An isoleucine on a helix lies at the heart of this site, with phenylalanines nearby and a glycine just beyond the helix end. The target is a site-specific integrase from Bacillaceae, possibly a single domain of it, and the binder is a nanobody (VHH) of 112 residues. All structures here are computed, and every verdict on binding comes from assessing those modelled interfaces, not from measurement.

Target sequence: MRNATRLPISFSIAIFTGMRQGEILGLRWKDIDFENNRIFIRQTLSERGELKYGAKNKTSIRTIHIPKILVEELRTHRKFVKYEKEKAGDKYTDLDLLLLSKYGKPLVSRSR

Starting nanobody: EVQLVESGGGLVQAGGSLRLSCVASGITGGLIAMAWYRQPPGNERDWVATIYRDIIQYADSVKGRFTVSRDNAKNTLYLQMNSLEPEDTATYYCWDAQRGIWGQGTLVTVSS

Backbone model:
């Protein structure tokens, strides 16, 4: 299962949580409760690439339970992000995001 | 244009069985990344089962009792629910993670 059928992490999050794209793109490591297998949905990434917190952006603040398989995928992804941060050095902007473009910046999905 | 329509819900006695269907219309490219969710009265939606290509996963609470399957010729996702318990009472939703679309739900009520 590991190398032959691996999902992109954004797809895995979507399928196991039902989260909207903006919620996934705005998700931070502090929003994940690894101890209790939960995600706190508190922040979104707008279509313009702006991070918006809480009710100010009409995002419903909520907590969702996530399955252990997603928790383990998130742990693996965190190691990848840590490696990318170390490799980028001073170029890296640490916004605490799970889904990143170059040098730690938000991964902006083009509207189509 | 793309729609998911669940059916097959109803009232059933504990220990009974139901088969839910989720018919996708207006799509091309098949049902690649699909999931079942349920929302008990007054609660949040909970993940039930996922089918992604050949990978099938179940929530612990339904393992051994529920079976997900797919008929690509009919663009239909199924959930066979056996040994139903009152705690299975919920509105069941089909989720297409690739397209970001929810169905409208089908109510399952399990009486004791």
């Amino acid at each position: 299962m590991r190398n032959a059928t691996r999902l992109p992490i954004s797809f895995s999050i979507a399928i196991f949580t039902g989260m909207r794209q903006g919620e996934i793109l705005g998700l931070r490591w502090k929003d994940i409760d690894f101890e209790n297998n939960r995600i706190f949905i508190r922040q979104t990434l707008s279509e313009r690439g702006e991070l918006k917190y809480g009710a100010k952006n009409k995002t419903s603040i909520r907590t969702i339970h996530i399955p252990k398989i997603l928790v383990e995928e998130l742990r693996t992804h965190r190691k990848f992000v840590k490696y990318e941060k170390e490799k980028a050095g001073d170029k890296y902007t640490d916004l605490d995001l799970l889904l990143l473009s170059k040098y730690g910046k938000p991964l902006v999905s083009r509207s189509r | 244009e793309v729609q998911l329509v669940e059916s097959g819900g109803g009232l059933v006695q504990a220990g009974g069985s139901l088969r839910l269907s989720c018919v996708a219309s207006g799509i091309t490219g098949g049902l690649i990344a699909m999931a079942w969710y349920r929302q008990p009265p007054g609660n949040e939606r909970d993940w039930v089962a996922t089918i992604y290509r050949d990978i099938i996963q179940y929530a612990d609470s339904v393992k051994g009792r529920f079976t997900v399957s797919r008929d690509n010729a009919k663009n239909t996702l199924y959930l066979q629910m056996n040994s139903l318990e009152p705690e299975d009472t919920a509105t069941y939703y089909c989720w297409d993670a690739q397209r970001g679309i929810w169905g409208q739900g089908t109510l399952v009520t399990v009486s004791s």

Numbering is sequential along each chain, not an antibody scheme. At the start, the nanobody's framework residue Tyr37 hydrogen-bonds to the target backbone from Ile15 to Gly18, Trp47 lies against the target's Phe16 and Pro67, and CDR2 and CDR3 add further contacts. Each round makes one change to the parent, meaning the best design so far.

## Round 1: position 33

Phenylalanine in place of Ala33 is predicted to be strongly deleterious. This CDR1 alanine only grazes the target's Ile15, and the variant cannot be placed with confidence. The gap is probably too small for a ring, and alanine stays.

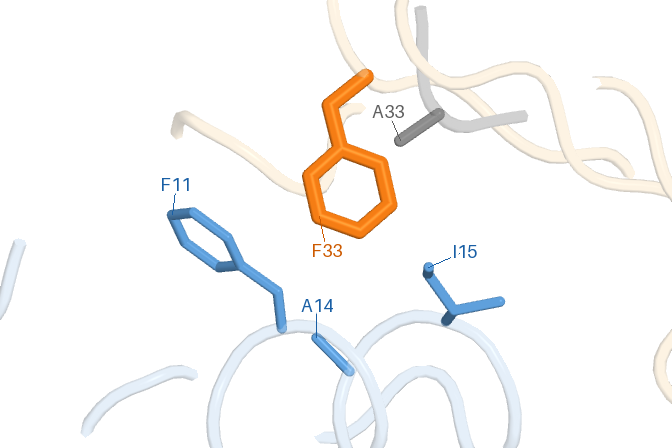
Phenylalanine in place of Ala33 near Phe11, Ala14 and Ile15, with the old side chain gray, the new one orange and target residues blue. Each close-up shows one of several predicted models, with close polar atoms joined by dashes; the discussion ignores those that don't recur across predictions.

## Round 2: position 52

With glycine in place of Tyr52, predicted binding is much weaker. The CDR2 tyrosine rests on the target's Leu7, whereas the glycine variant has no reliable pose. Losing the ring likely removes useful hydrophobic contact and may loosen the loop, so the parent stands.

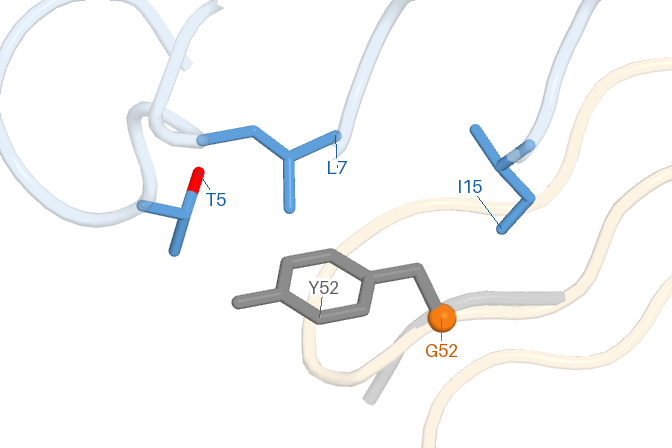
Glycine in place of Tyr52, laid onto the parent's pose, with target Thr5, Leu7 and Ile15.

## Round 3: position 55

Phenylalanine in place of Ile55 comes out far behind in the prediction. Isoleucine, in CDR2, contacts the target's Thr5; with phenylalanine the docking becomes uncertain. Both are hydrophobic, so shape may be the difficulty. Isoleucine is kept.

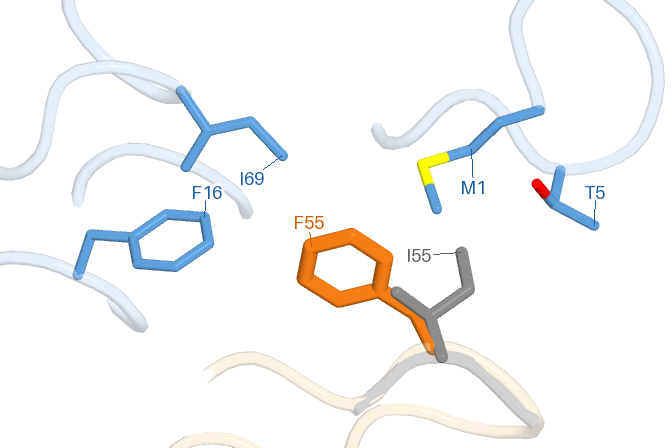
Phenylalanine in place of Ile55, laid onto the parent's pose, with target Met1, Thr5, Phe16 and Ile69.

## Round 4: position 100

Phenylalanine in place of Gly100 is favored by the calculation. The CDR3 glycine makes no lasting contact, but the ring reaches the target's Ala14, Arg20, Gln21 and Ile24. It plausibly covers unused surface, since even arginine and glutamine offer carbon stretches to lie against. This variant becomes the parent.

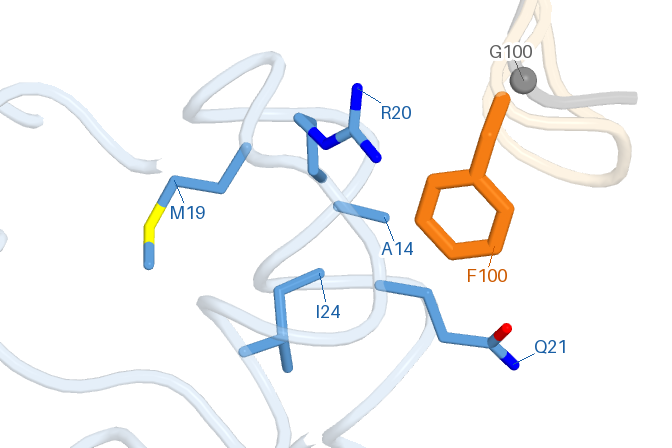
Phenylalanine in place of Gly100, with target Ala14, Met19, Arg20, Gln21 and Ile24.

## Round 5: position 97

For glycine in place of Ala97, the predicted effect is negative. The CDR3 alanine fits against the target's Ala14 and Ile15, while glycine merely brushes these and Phe11. The binder's Thr50 gains a hydrogen bond to the Ile15 backbone, apparently too little to offset the missing methyl group. Alanine remains.

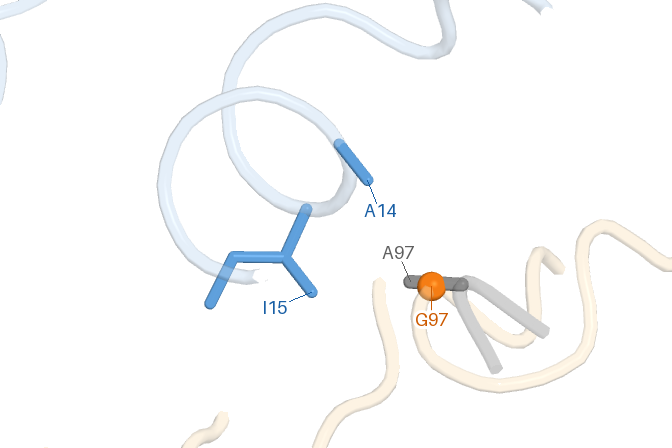
Glycine in place of Ala97, with target Ala14 and Ile15.

## Round 6: position 97

Valine in place of Ala97 is heavily disfavored by the calculation. Alanine's fit against the target's Ala14 and Ile15 gives way to an unreliable model. Taken with glycine, this suggests room for a methyl group and little more, and the parent is unchanged.

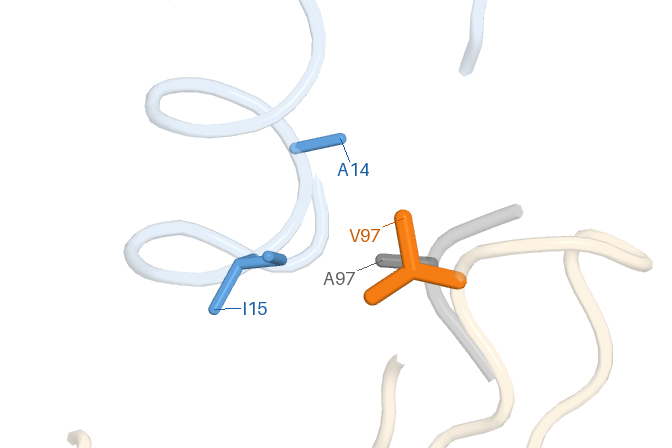
Valine in place of Ala97, with target Ala14 and Ile15.

## Round 7: position 95

Predicted binding is far weaker with phenylalanine in place of Trp95. This CDR3 tryptophan lies on the target's Gly18 and hydrogen-bonds to the backbone of Ala14. Phenylalanine is smaller and has no ring NH to donate, which may be why no convincing complex emerges. Tryptophan stays.

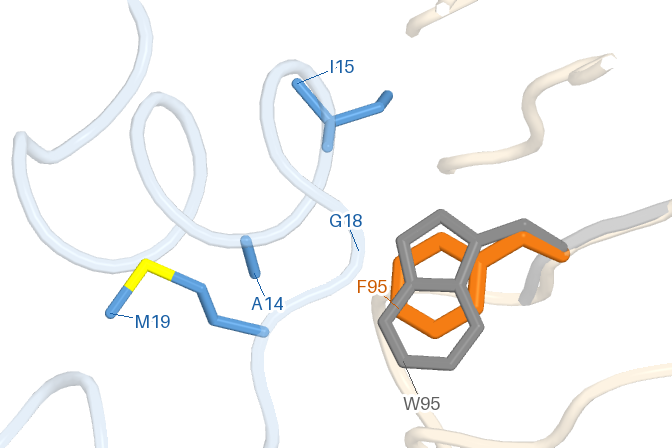
Phenylalanine in place of Trp95, laid onto the parent's pose, with target Ala14, Ile15, Gly18 and Met19.

## Round 8: position 53

Lysine in place of Arg53 is predicted to be neutral. Neither side chain at this CDR2 position holds a contact with the target, and the positive charge is preserved. The parent keeps arginine.

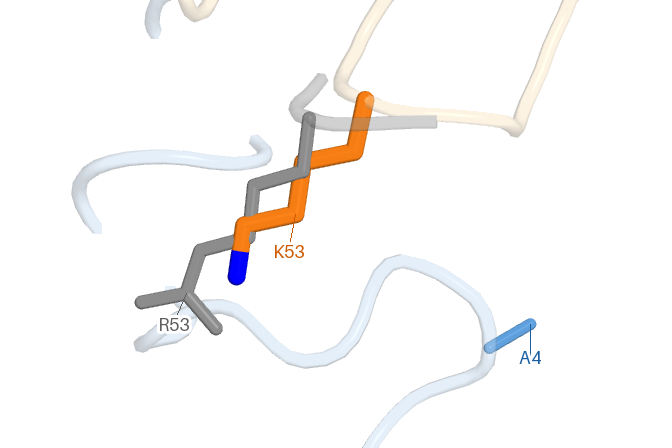
Lysine in place of Arg53, with target Ala4.

## Round 9: position 100

Tryptophan in place of Phe100 comes out behind in the prediction. It retains contact with the target's Ala14, Arg20, Gln21 and Ile24 and adds Met19, while the binder's Ala33 and Tyr52 gain the target's Phe11. These contacts do not explain the decline, but they show that touching more is no guarantee of improvement. Phenylalanine remains.

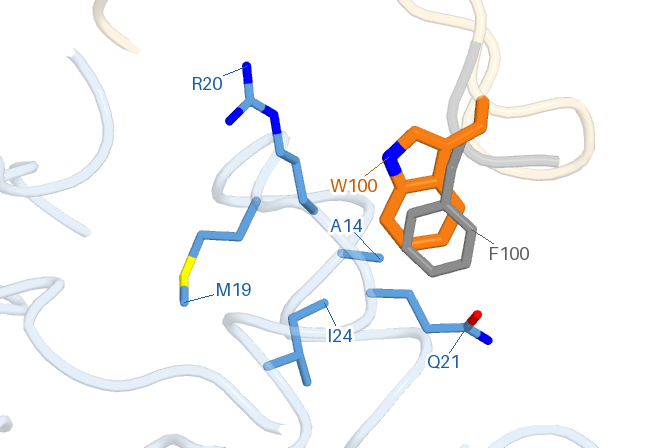
Tryptophan in place of Phe100, with target Ala14, Met19, Arg20, Gln21 and Ile24.

## Round 10: position 100

Leucine in place of Phe100 has a large negative predicted effect. Where the ring lay across the target's Ala14, Arg20, Gln21 and Ile24, leucine yields no trustworthy arrangement. Hydrophobicity alone seems insufficient here, and the change is dropped.

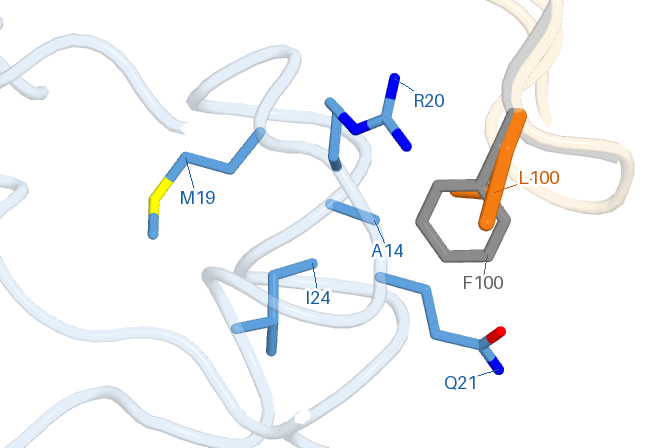
Leucine in place of Phe100, laid onto the parent's pose, with target Ala14, Met19, Arg20, Gln21 and Ile24.

## Round 11: position 50

Serine in place of Thr50 is predicted to be beneficial. The CDR2 threonine presses on the target's Ile15, while serine only skims Ile15 and Phe16. Meanwhile the binder's Ala33 gains the target's Phe11, and Tyr52 gains Pro8 and Phe11. Removing a methyl group may let these neighbors settle closer. Serine is carried forward.

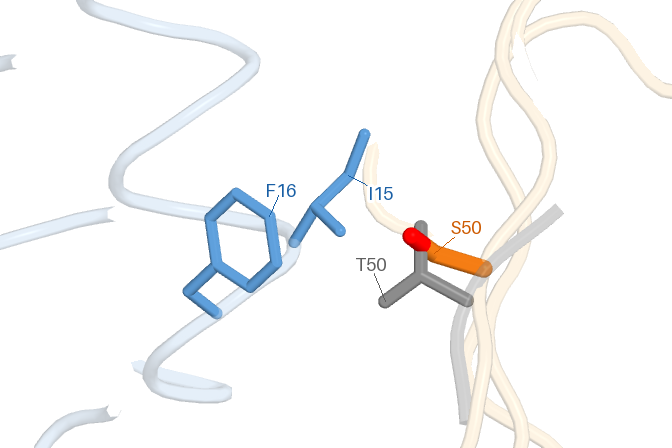
Serine in place of Thr50, with target Ile15 and Phe16.

## Round 12: position 99

Threonine in place of Arg99 falls far behind in the prediction. The CDR3 arginine hydrogen-bonds through its backbone to the target's Arg112, and the variant's placement is uncertain. Threonine could offer the same backbone bond, so that contact leaves the result unexplained. Arginine is retained.

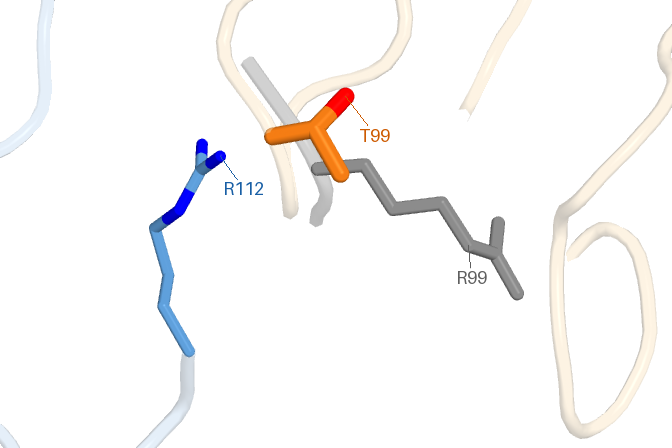
Threonine in place of Arg99, laid onto the parent's pose, with target Arg112.

## Round 13: position 95

The calculation strongly disfavors glutamate in place of Trp95, and it finds no dependable pose. Glutamate can neither cover the target's Gly18 with a ring nor, when charged, donate a hydrogen bond to the Ala14 backbone. As with phenylalanine, losing the indole is the likely cost, so the parent stands.

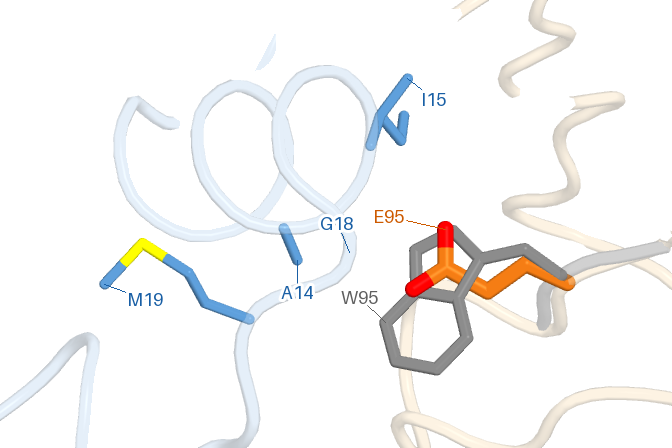
Glutamate in place of Trp95, laid onto the parent's pose, with target Ala14, Ile15, Gly18 and Met19.

## Round 14: position 99

Proline in place of Arg99 makes predicted binding much weaker. The backbone bond to the target's Arg112 cannot be followed into this low-confidence model. Proline restricts the backbone, but threonine also fares badly, so the loop may depend on arginine's side chain or conformational preferences. Arginine stays.

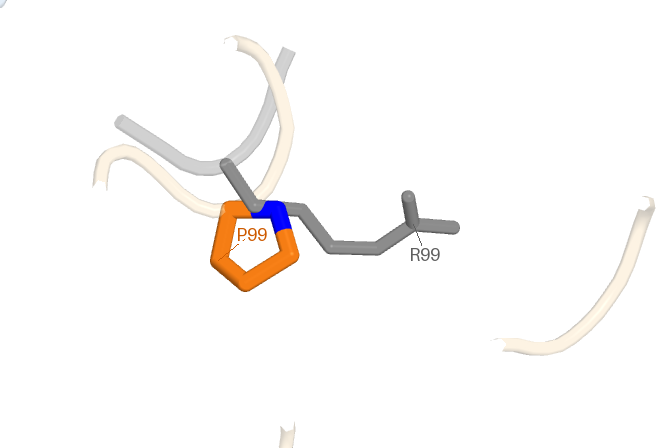
Proline in place of Arg99, with no target residue close enough to be drawn.

## Round 15: position 100

With asparagine in place of Phe100, predicted binding is about the same. The nanobody adopts a different pose, in which asparagine meets the target's Phe11 instead of Ala14, Arg20, Gln21 and Ile24. The tie therefore says little about whether a polar group suits the original patch. Phenylalanine is kept.

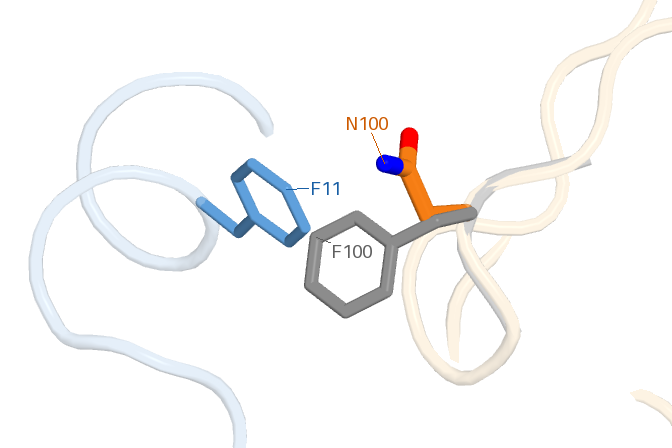
Asparagine in place of Phe100, with the parent laid onto the new pose and target Phe11 drawn.

## Round 16: position 52

Phenylalanine in place of Tyr52 comes out ahead in the prediction. The ring keeps its contacts with the target's Leu7, Pro8 and Phe11 and adds Ile15. These nonpolar surroundings probably reward a ring, as the glycine variant suggests, but have little use for a hydroxyl. This is the new parent.

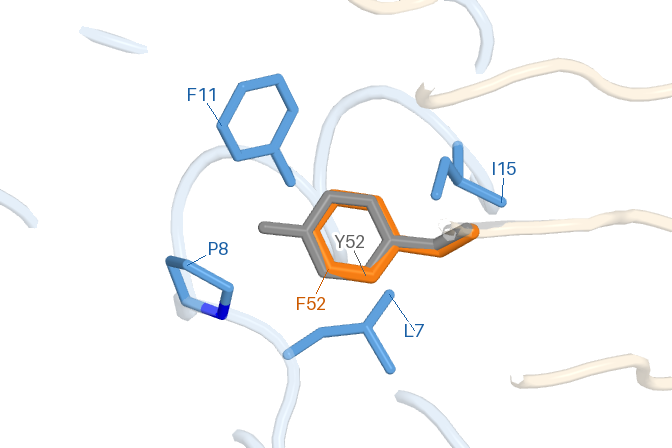
Phenylalanine in place of Tyr52, with target Leu7, Pro8, Phe11 and Ile15.

## Round 17: position 33

Leucine in place of Ala33 is predicted to be deleterious. Both touch the target's Phe11 and Ile15, and the binder's Ser50 now reaches Ile15 too. However, the binder's Phe52 loses Pro8 and Ile15, and its Ile55 loses Leu7. Extra bulk seems to push CDR2 away, consistent with the phenylalanine result at this position. Alanine is retained.

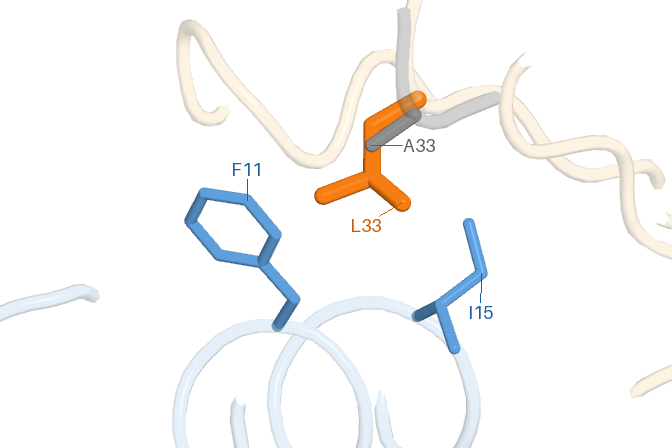
Leucine in place of Ala33, with target Phe11 and Ile15.

## The resulting design

The best design is that of round 16, with serine in place of Thr50, phenylalanine in place of Tyr52 and phenylalanine in place of Gly100. Its modelled interface is confident, and its predicted binding is much stronger than that of the starting nanobody.

Final nanobody: EVQLVESGGGLVQAGGSLRLSCVASGITGGLIAMAWYRQPPGNERDWVASIFRDIIQYADSVKGRFTVSRDNAKNTLYLQMNSLEPEDTATYYCWDAQRFIWGQGTLVTVSS

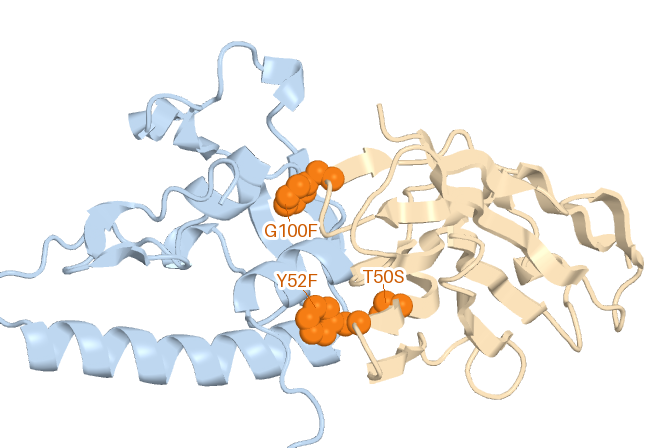
The whole final complex, with the target pale blue, the binder pale orange and the side chains that differ from the start as orange spheres.

## What the target wants

The predictions favor aromatic side chains around a close-fitting center. The binder's Phe52 covers the target's Leu7, Pro8, Phe11 and Ile15, its Phe100 lies on Arg20, Gln21 and Ile24, and its Trp95 rests on Gly18 while hydrogen-bonding to the Ala14 backbone. Facing the target's Ile15, small residues do best: alanine at binder positions 33 and 97 and serine at 50. The binder's Tyr37, Trp47, Gln57, Gln98 and Trp102 also contribute contacts, though no round tests them.

The calculations argue against added bulk at binder positions 33 and 97, glycine at 52 or 97, phenylalanine at 55, and tryptophan or leucine at 100. They also favor leaving Trp95 and Arg99 alone, while position 53 tolerates either arginine or lysine.